Client: The target is a thioredoxin-like fold domain-containing protein from Eubacteriales: MALFGFGKKKEESCGCTCSASAQCGCSCGSSSEQALVAVLGSGCKNCHTLWENMKQAAQELGLSEPVAYITDMEQIARSGVMSLPAVLVDGRVVSSGRVLSPADAAALLKKELG

The starting minibinder is: SMYEAARALREYILEFAERQAKSPNQYKRVRFRINRAFREEKDPREIYEKLLQILRDFLREIN

Predicted structure:
């Protein structure tokens, strides 16, 4: 039976571990399900437009990863952006405060992933 | 600690609002609401949640 078939991790923590050594990302196996490319936005029309343009650009480049759309205020604050909408690639802010056209979005993704 | 997280979030919101507010009064209202949250709530978790809401409301106001 699947009793506790995942018990592998018992180390001191899990999510683990962030207790003190905050640096530890011991995220043992915790994988960032977060998309490689994400748009931070407040939900306004411009933010949605950027998200659509980024999805189009990702498709044109053949990226299999979905482009996330993040409106959670805590995640936005953690990113440190000072304007919205913004684009994250691999956790880094690569654009903020502007709505990229599909062509500009494709160029940006080629540059950042590339 | 949660109180330290709330203070860090306050600094972020104030800087964001200073850059994005459309008028000085808009910024002053954000500052007032933040100060009120720290004054009225004793639980740092409640302060933190109120600060997230203040940021959300500000973003709706400037869009």

Consultant: All structures and binding effects here are computed rather than measured.

Client: Estimate whether glutamate in place of Ala5 improves, impairs or maintains binding. This alanine, in the binder's first helix, has no lasting contact with the target.

Consultant: It likely improves binding. Glu5 forms a salt bridge with the target's Arg78, so a longer, negative side chain apparently exploits a charge that alanine cannot. This becomes the parent sequence.

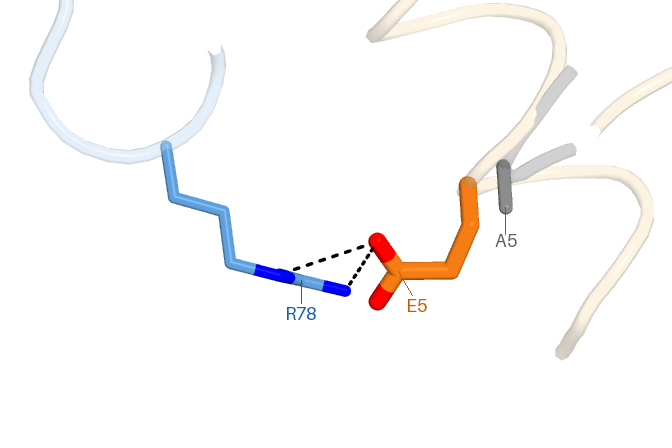
Glutamate in place of Ala5 beside target Arg78, with the old side chain gray, the new one orange and target residues blue. The close-ups each come from a single predicted structure, whose polar contacts are dashed; a bond that most other predictions lack is treated as absent in the text.

Client: Comment on whether tyrosine in place of Phe16 favours or disfavours binding. This first-helix ring rests against the target's Val81, Met82 and Ser83.

Consultant: It is predicted to do neither, so the parent sequence stays. Tyrosine keeps those contacts and hydrogen-bonds to the backbone of target Leu84, but binder Leu59 loses touch with target Ser42. Gain and loss may cancel.

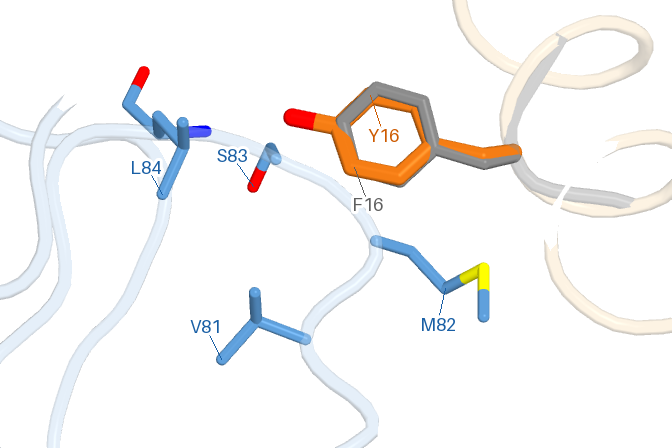
Tyrosine in place of Phe16, with the old binder overlaid on the new pose, near target Val81 to Leu84.

Client: Does aspartate in place of Glu5, the partner of target Arg78, strengthen the binder's hold?

Consultant: No, predicted binding gets much weaker, and no reliable bound arrangement emerges. Aspartate has the same charge but is a carbon shorter and less suited to helices, so reach or helix stability may suffer. Glu5 stays.

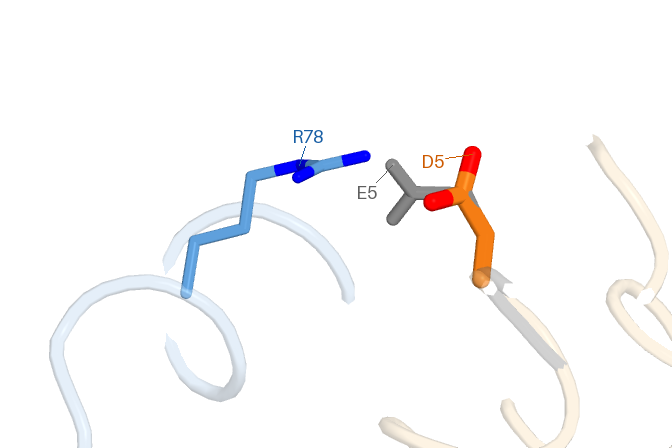
Aspartate in place of Glu5, overlaid on the earlier pose, with target Arg78.

Client: Should I worry about tyrosine in place of Leu52? This third-helix leucine lies against the target's Met73 and Glu74.

Consultant: Yes, binding is predicted to worsen sharply, leaving the binder's placement uncertain. A large, rigid ring may not fit against the target helix as leucine does. The change is dropped.

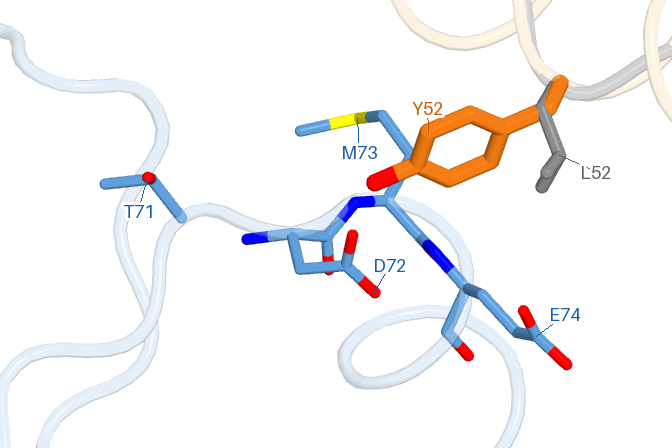
Tyrosine in place of Leu52, overlaid on the earlier pose, with target Thr71 to Glu74.

Client: What is your estimate for threonine in place of Glu15, which touches target Met82 from the first helix?

Consultant: It likely impairs binding severely, and there is no dependable complex to inspect. Short, branched threonine may fail to reach the methionine, and it is a poorer helix former. Glu15 stays.

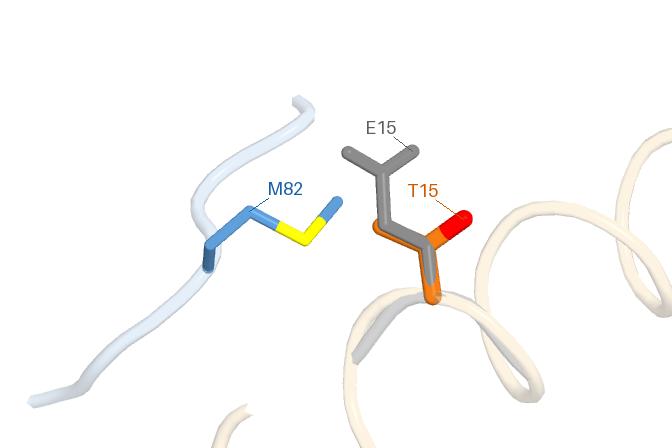
Threonine in place of Glu15, overlaid on the earlier pose, with target Met82.

Client: Is phenylalanine in place of Tyr12 favourable or unfavourable? This first-helix tyrosine contacts the target's Ala77, Gly80 and Met82 and hydrogen-bonds to the Val81 backbone.

Consultant: The prediction strongly disfavours it and gives no trustworthy binding position. Phenylalanine lacks only the hydroxyl, which suggests that the hydrogen bond helps anchor the ring on this target loop. Tyr12 stays.

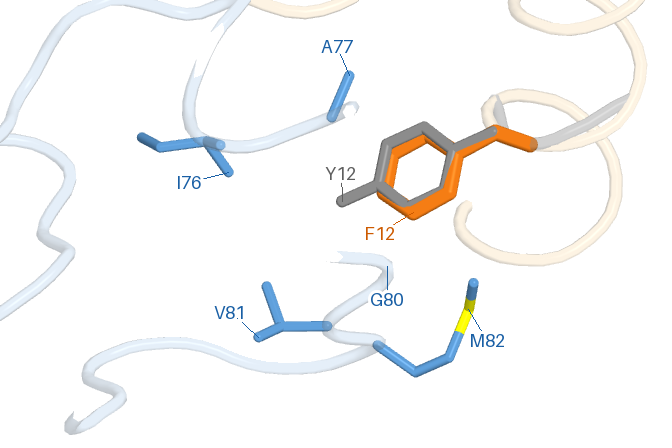
Phenylalanine in place of Tyr12, overlaid on the earlier pose, with target Ile76, Ala77 and Gly80 to Met82.

Client: Does tyrosine in place of Gln20 tighten the hold? This first-helix glutamine hydrogen-bonds to the backbone of target Met82 and touches Ser83.

Consultant: No, expected binding is far weaker, with no convincing fit. A ring probably cannot reproduce the bond that glutamine's slender amide makes to the backbone. The parent sequence stands.

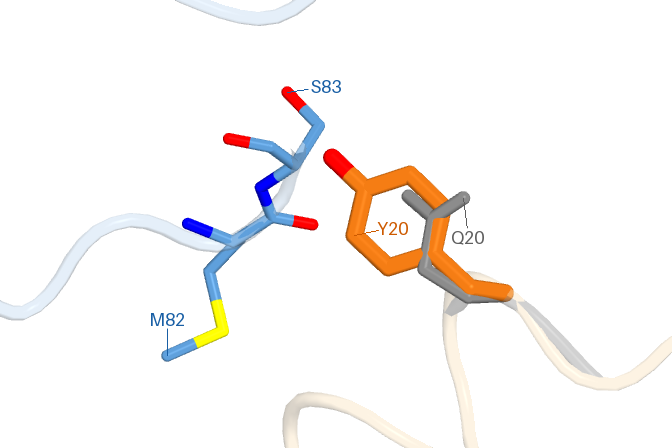
Tyrosine in place of Gln20, overlaid on the earlier pose, with target Met82 and Ser83.

Client: Should I worry about lysine in place of Tyr48 together with phenylalanine in place of Leu55, both in the third helix? Tyr48 lies against target Glu74 and hydrogen-bonds to it and Arg78, while Leu55 touches target Met73.

Consultant: No, the pair should enhance predicted binding. Lys48 forms a salt bridge with Glu74, though it sits near the like charge of Arg78. Phe55 keeps Met73 and also reaches target Ile76. Charge pairing and broader hydrophobic contact could each help, but their shares cannot be separated. Both join Glu5 in the parent sequence.

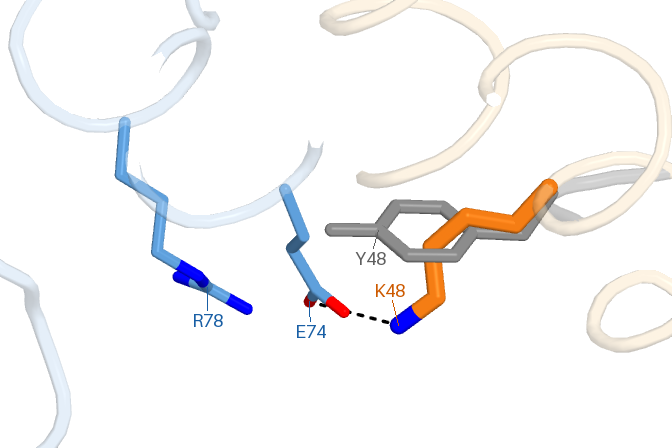
Lysine in place of Tyr48, with the old binder overlaid on the new pose, near target Glu74 and Arg78.

Client: Estimate the effect of tryptophan in place of Phe16, which now lies along the target's Val81, Met82, Ser83 and Leu84.

Consultant: It likely impairs binding greatly. Tryptophan hydrogen-bonds to the Val81 backbone and touches the other three, but the binder moves and its Gln20 loses contact with Ser83. Since tyrosine is tolerated, the double ring is probably too bulky. Phe16 stays.

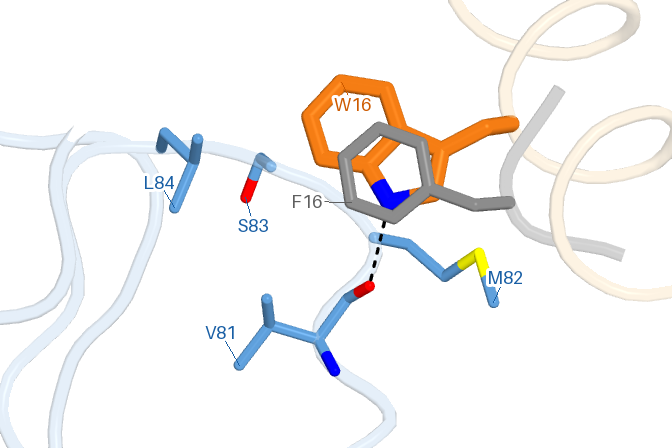
Tryptophan in place of Phe16, with target Val81 to Leu84.

Client: Comment on phenylalanine in place of Tyr12 in this parent sequence. The tyrosine still meets target Ala77, Gly80 and Met82 and bonds to the Val81 backbone.

Consultant: It disfavours predicted binding. The ring keeps its three packing partners, but the hydrogen bond disappears and the binder shifts. Both steps at this position point to the hydroxyl as important, and Tyr12 stays.

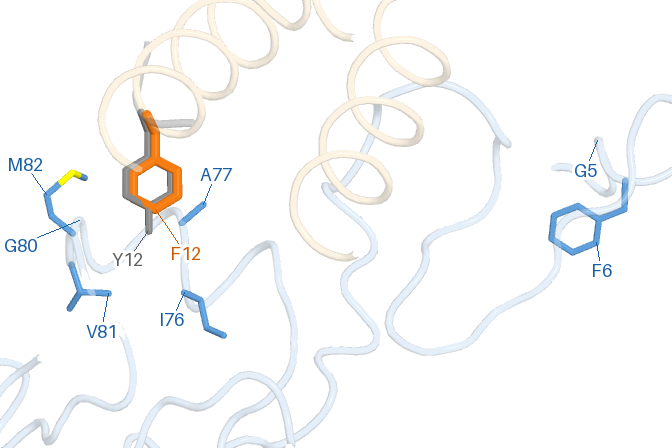
Phenylalanine in place of Tyr12, with target Gly5, Phe6, Ile76, Ala77 and Gly80 to Met82.

Client: Does leucine in place of Gln20 strengthen the hold? Glutamine still bonds to the target's Met82 backbone and touches Ser83.

Consultant: No, modelled binding weakens drastically, and the binder finds no clear seat. Leucine is near glutamine in size but its side chain cannot hydrogen-bond. Alongside the tyrosine result, that suggests the amide itself is needed, so Gln20 stays.

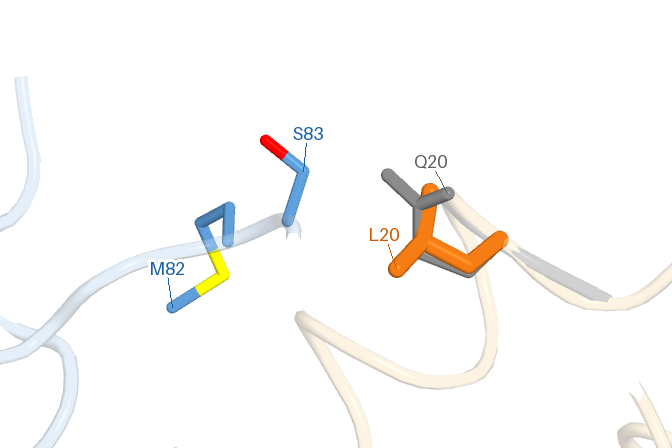
Leucine in place of Gln20, overlaid on the earlier pose, with target Met82 and Ser83.

Client: Is glutamate in place of Leu52, against target Met73 and Glu74, cause for worry?

Consultant: Yes, binding is predicted to fall steeply, with no credible complex. A negative charge would plausibly suit neither the oily methionine nor the acidic Glu74. Leu52 stays.

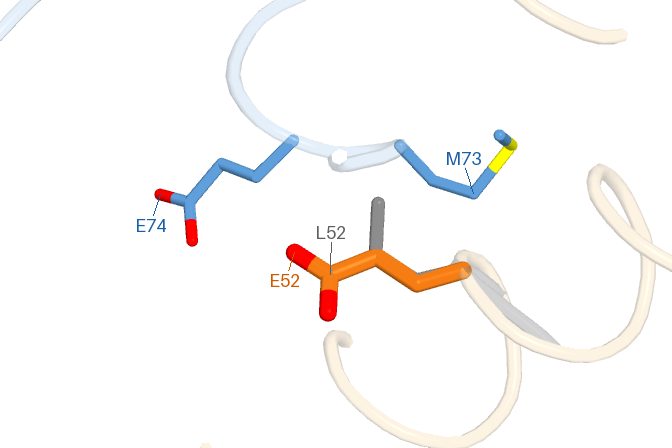
Glutamate in place of Leu52, overlaid on the earlier pose, with target Met73 and Glu74.

Client: What is your estimate for methionine in place of Leu59? From the third helix, it touches the target's Ser42, Met73 and Leu84.

Consultant: It likely impairs binding. Methionine keeps Ser42 and Met73 but loses Leu84 as the binder shifts. Leucine's forked tip seems better shaped to meet all three, and it stays.

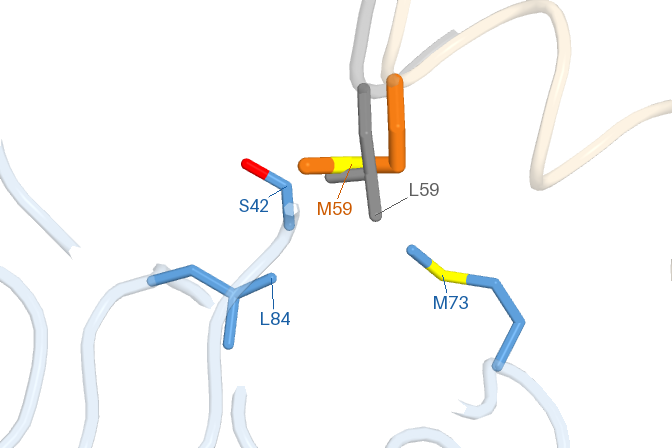
Methionine in place of Leu59, with target Ser42, Met73 and Leu84.

Client: Does tyrosine in place of Leu52 favour or disfavour binding in the present parent sequence, where leucine still contacts target Met73 and Glu74?

Consultant: It heavily disfavours computed binding. Tyrosine touches both residues, but the binder is displaced, and its Lys48 loses the Glu74 salt bridge and leaves the vicinity of Arg78. Extra bulk here appears to disturb neighbouring contacts. Leu52 stays.

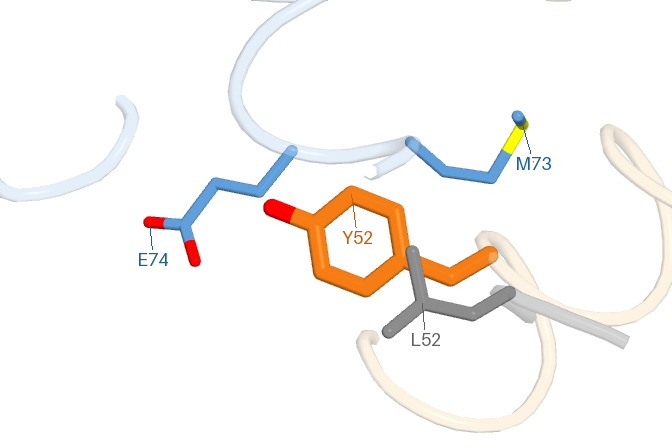
Tyrosine in place of Leu52, with target Met73 and Glu74.

Client: Does phenylalanine in place of Asn63 strengthen the hold? At the binder's tail, this asparagine hydrogen-bonds to target Ser42 and touches Cys44.

Consultant: No, predicted binding stays roughly where it was. The binder shifts, and the ring keeps Cys44 and gains target Leu84 but gives up Ser42. That looks like an even trade, and the parent sequence stands.

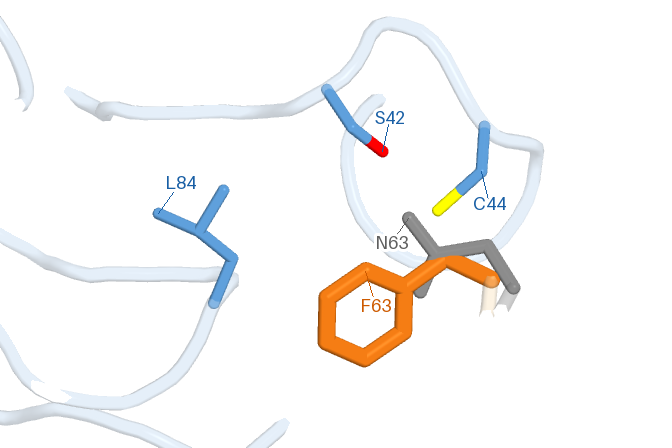
Phenylalanine in place of Asn63, with target Ser42, Cys44 and Leu84.

Client: Should I worry about glutamate in place of Ala8 together with arginine in place of Glu15? In the first helix, Ala8 has no persistent target contact, while Glu15 touches target Met82.

Consultant: No, the pair seems to leave predicted binding alone, though the binder moves. Glu8 finds no regular partner, and Arg15 still touches Met82. Given the threonine result, length may matter more than charge at position 15, though the paired change clouds that inference. Neither is kept.

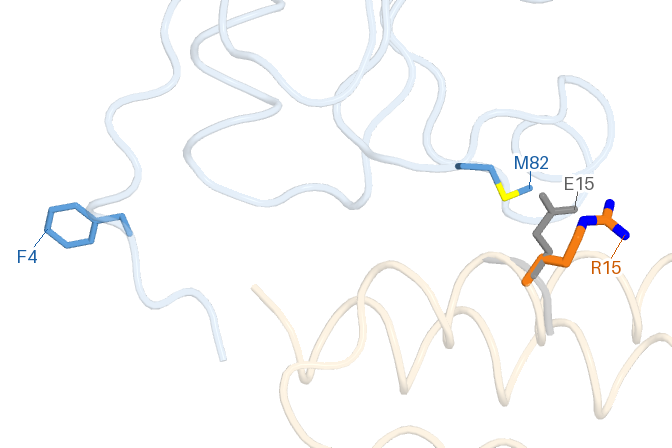
Arginine in place of Glu15, with target Phe4 and Met82.

Client: Estimate the effect of leucine in place of Glu5 together with glutamate in place of Phe55. Glu5 pairs with target Arg78 and lies near the like-charged Glu74, while Phe55 contacts target Met73 and Ile76.

Consultant: They likely impair binding severely, and no well-defined complex results. Leucine cannot form the salt bridge, and glutamate would bring charge to a hydrophobic patch. Either or both could be responsible, and both are dropped.

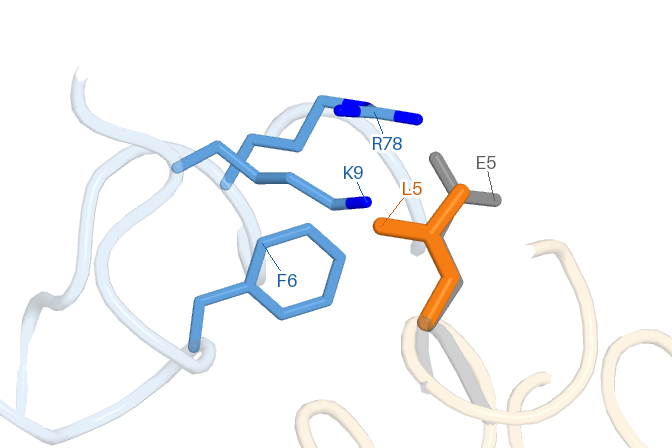
Leucine in place of Glu5, overlaid on the earlier pose, with target Phe6, Lys9 and Arg78.

Client: Comment on methionine in place of Asn63, which still bonds to target Ser42 and touches Cys44.

Consultant: It strongly favours predicted binding and enters the parent sequence. Methionine gives up the hydrogen bond but lies against Ser42, Cys44 and target Leu84 together. Its flexibility may let it gain Leu84 without leaving Ser42, which phenylalanine does not manage. The binder also shifts, bringing its Glu5 against target Phe6, and that may contribute.

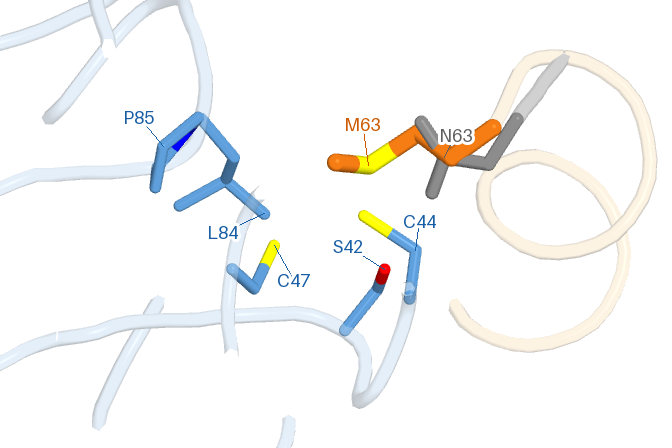
Methionine in place of Asn63, with target Ser42, Cys44, Cys47, Leu84 and Pro85.

Client: Which design is best overall?

Consultant: The one carrying Glu5, Lys48, Phe55 and Met63, predicted to bind far better than the start, with a confidently modelled interface: SMYEEARALREYILEFAERQAKSPNQYKRVRFRINRAFREEKDPREIKEKLLQIFRDFLREIM

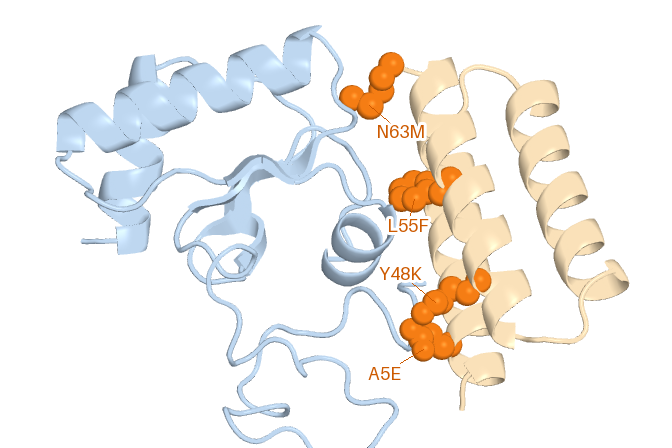
The whole final complex, with the target pale blue, the binder pale orange and the side chains that differ from the start as orange spheres.

Client: What does this target want from a binder?

Consultant: Along the target loop from Gly80 to Leu84, the predictions favour backbone hydrogen bonds from binder Tyr12 and Gln20, a single aromatic ring at 16 and probably a long side chain at 15. Around target Met73, they favour hydrophobic residues of the right shape: leucine at binder positions 52 and 59, and phenylalanine at 55, adopted together with Lys48. That lysine complements target Glu74, as binder Glu5 does target Arg78. At the binder's tail, flexible Met63 suits the target's Ser42, Cys44 and Leu84.

The predictions argue against shortening binder positions 5 or 15, removing the hydroxyl at 12 or the amide at 20, using tryptophan at 16 or methionine at 59, and putting bulk or negative charge at 52.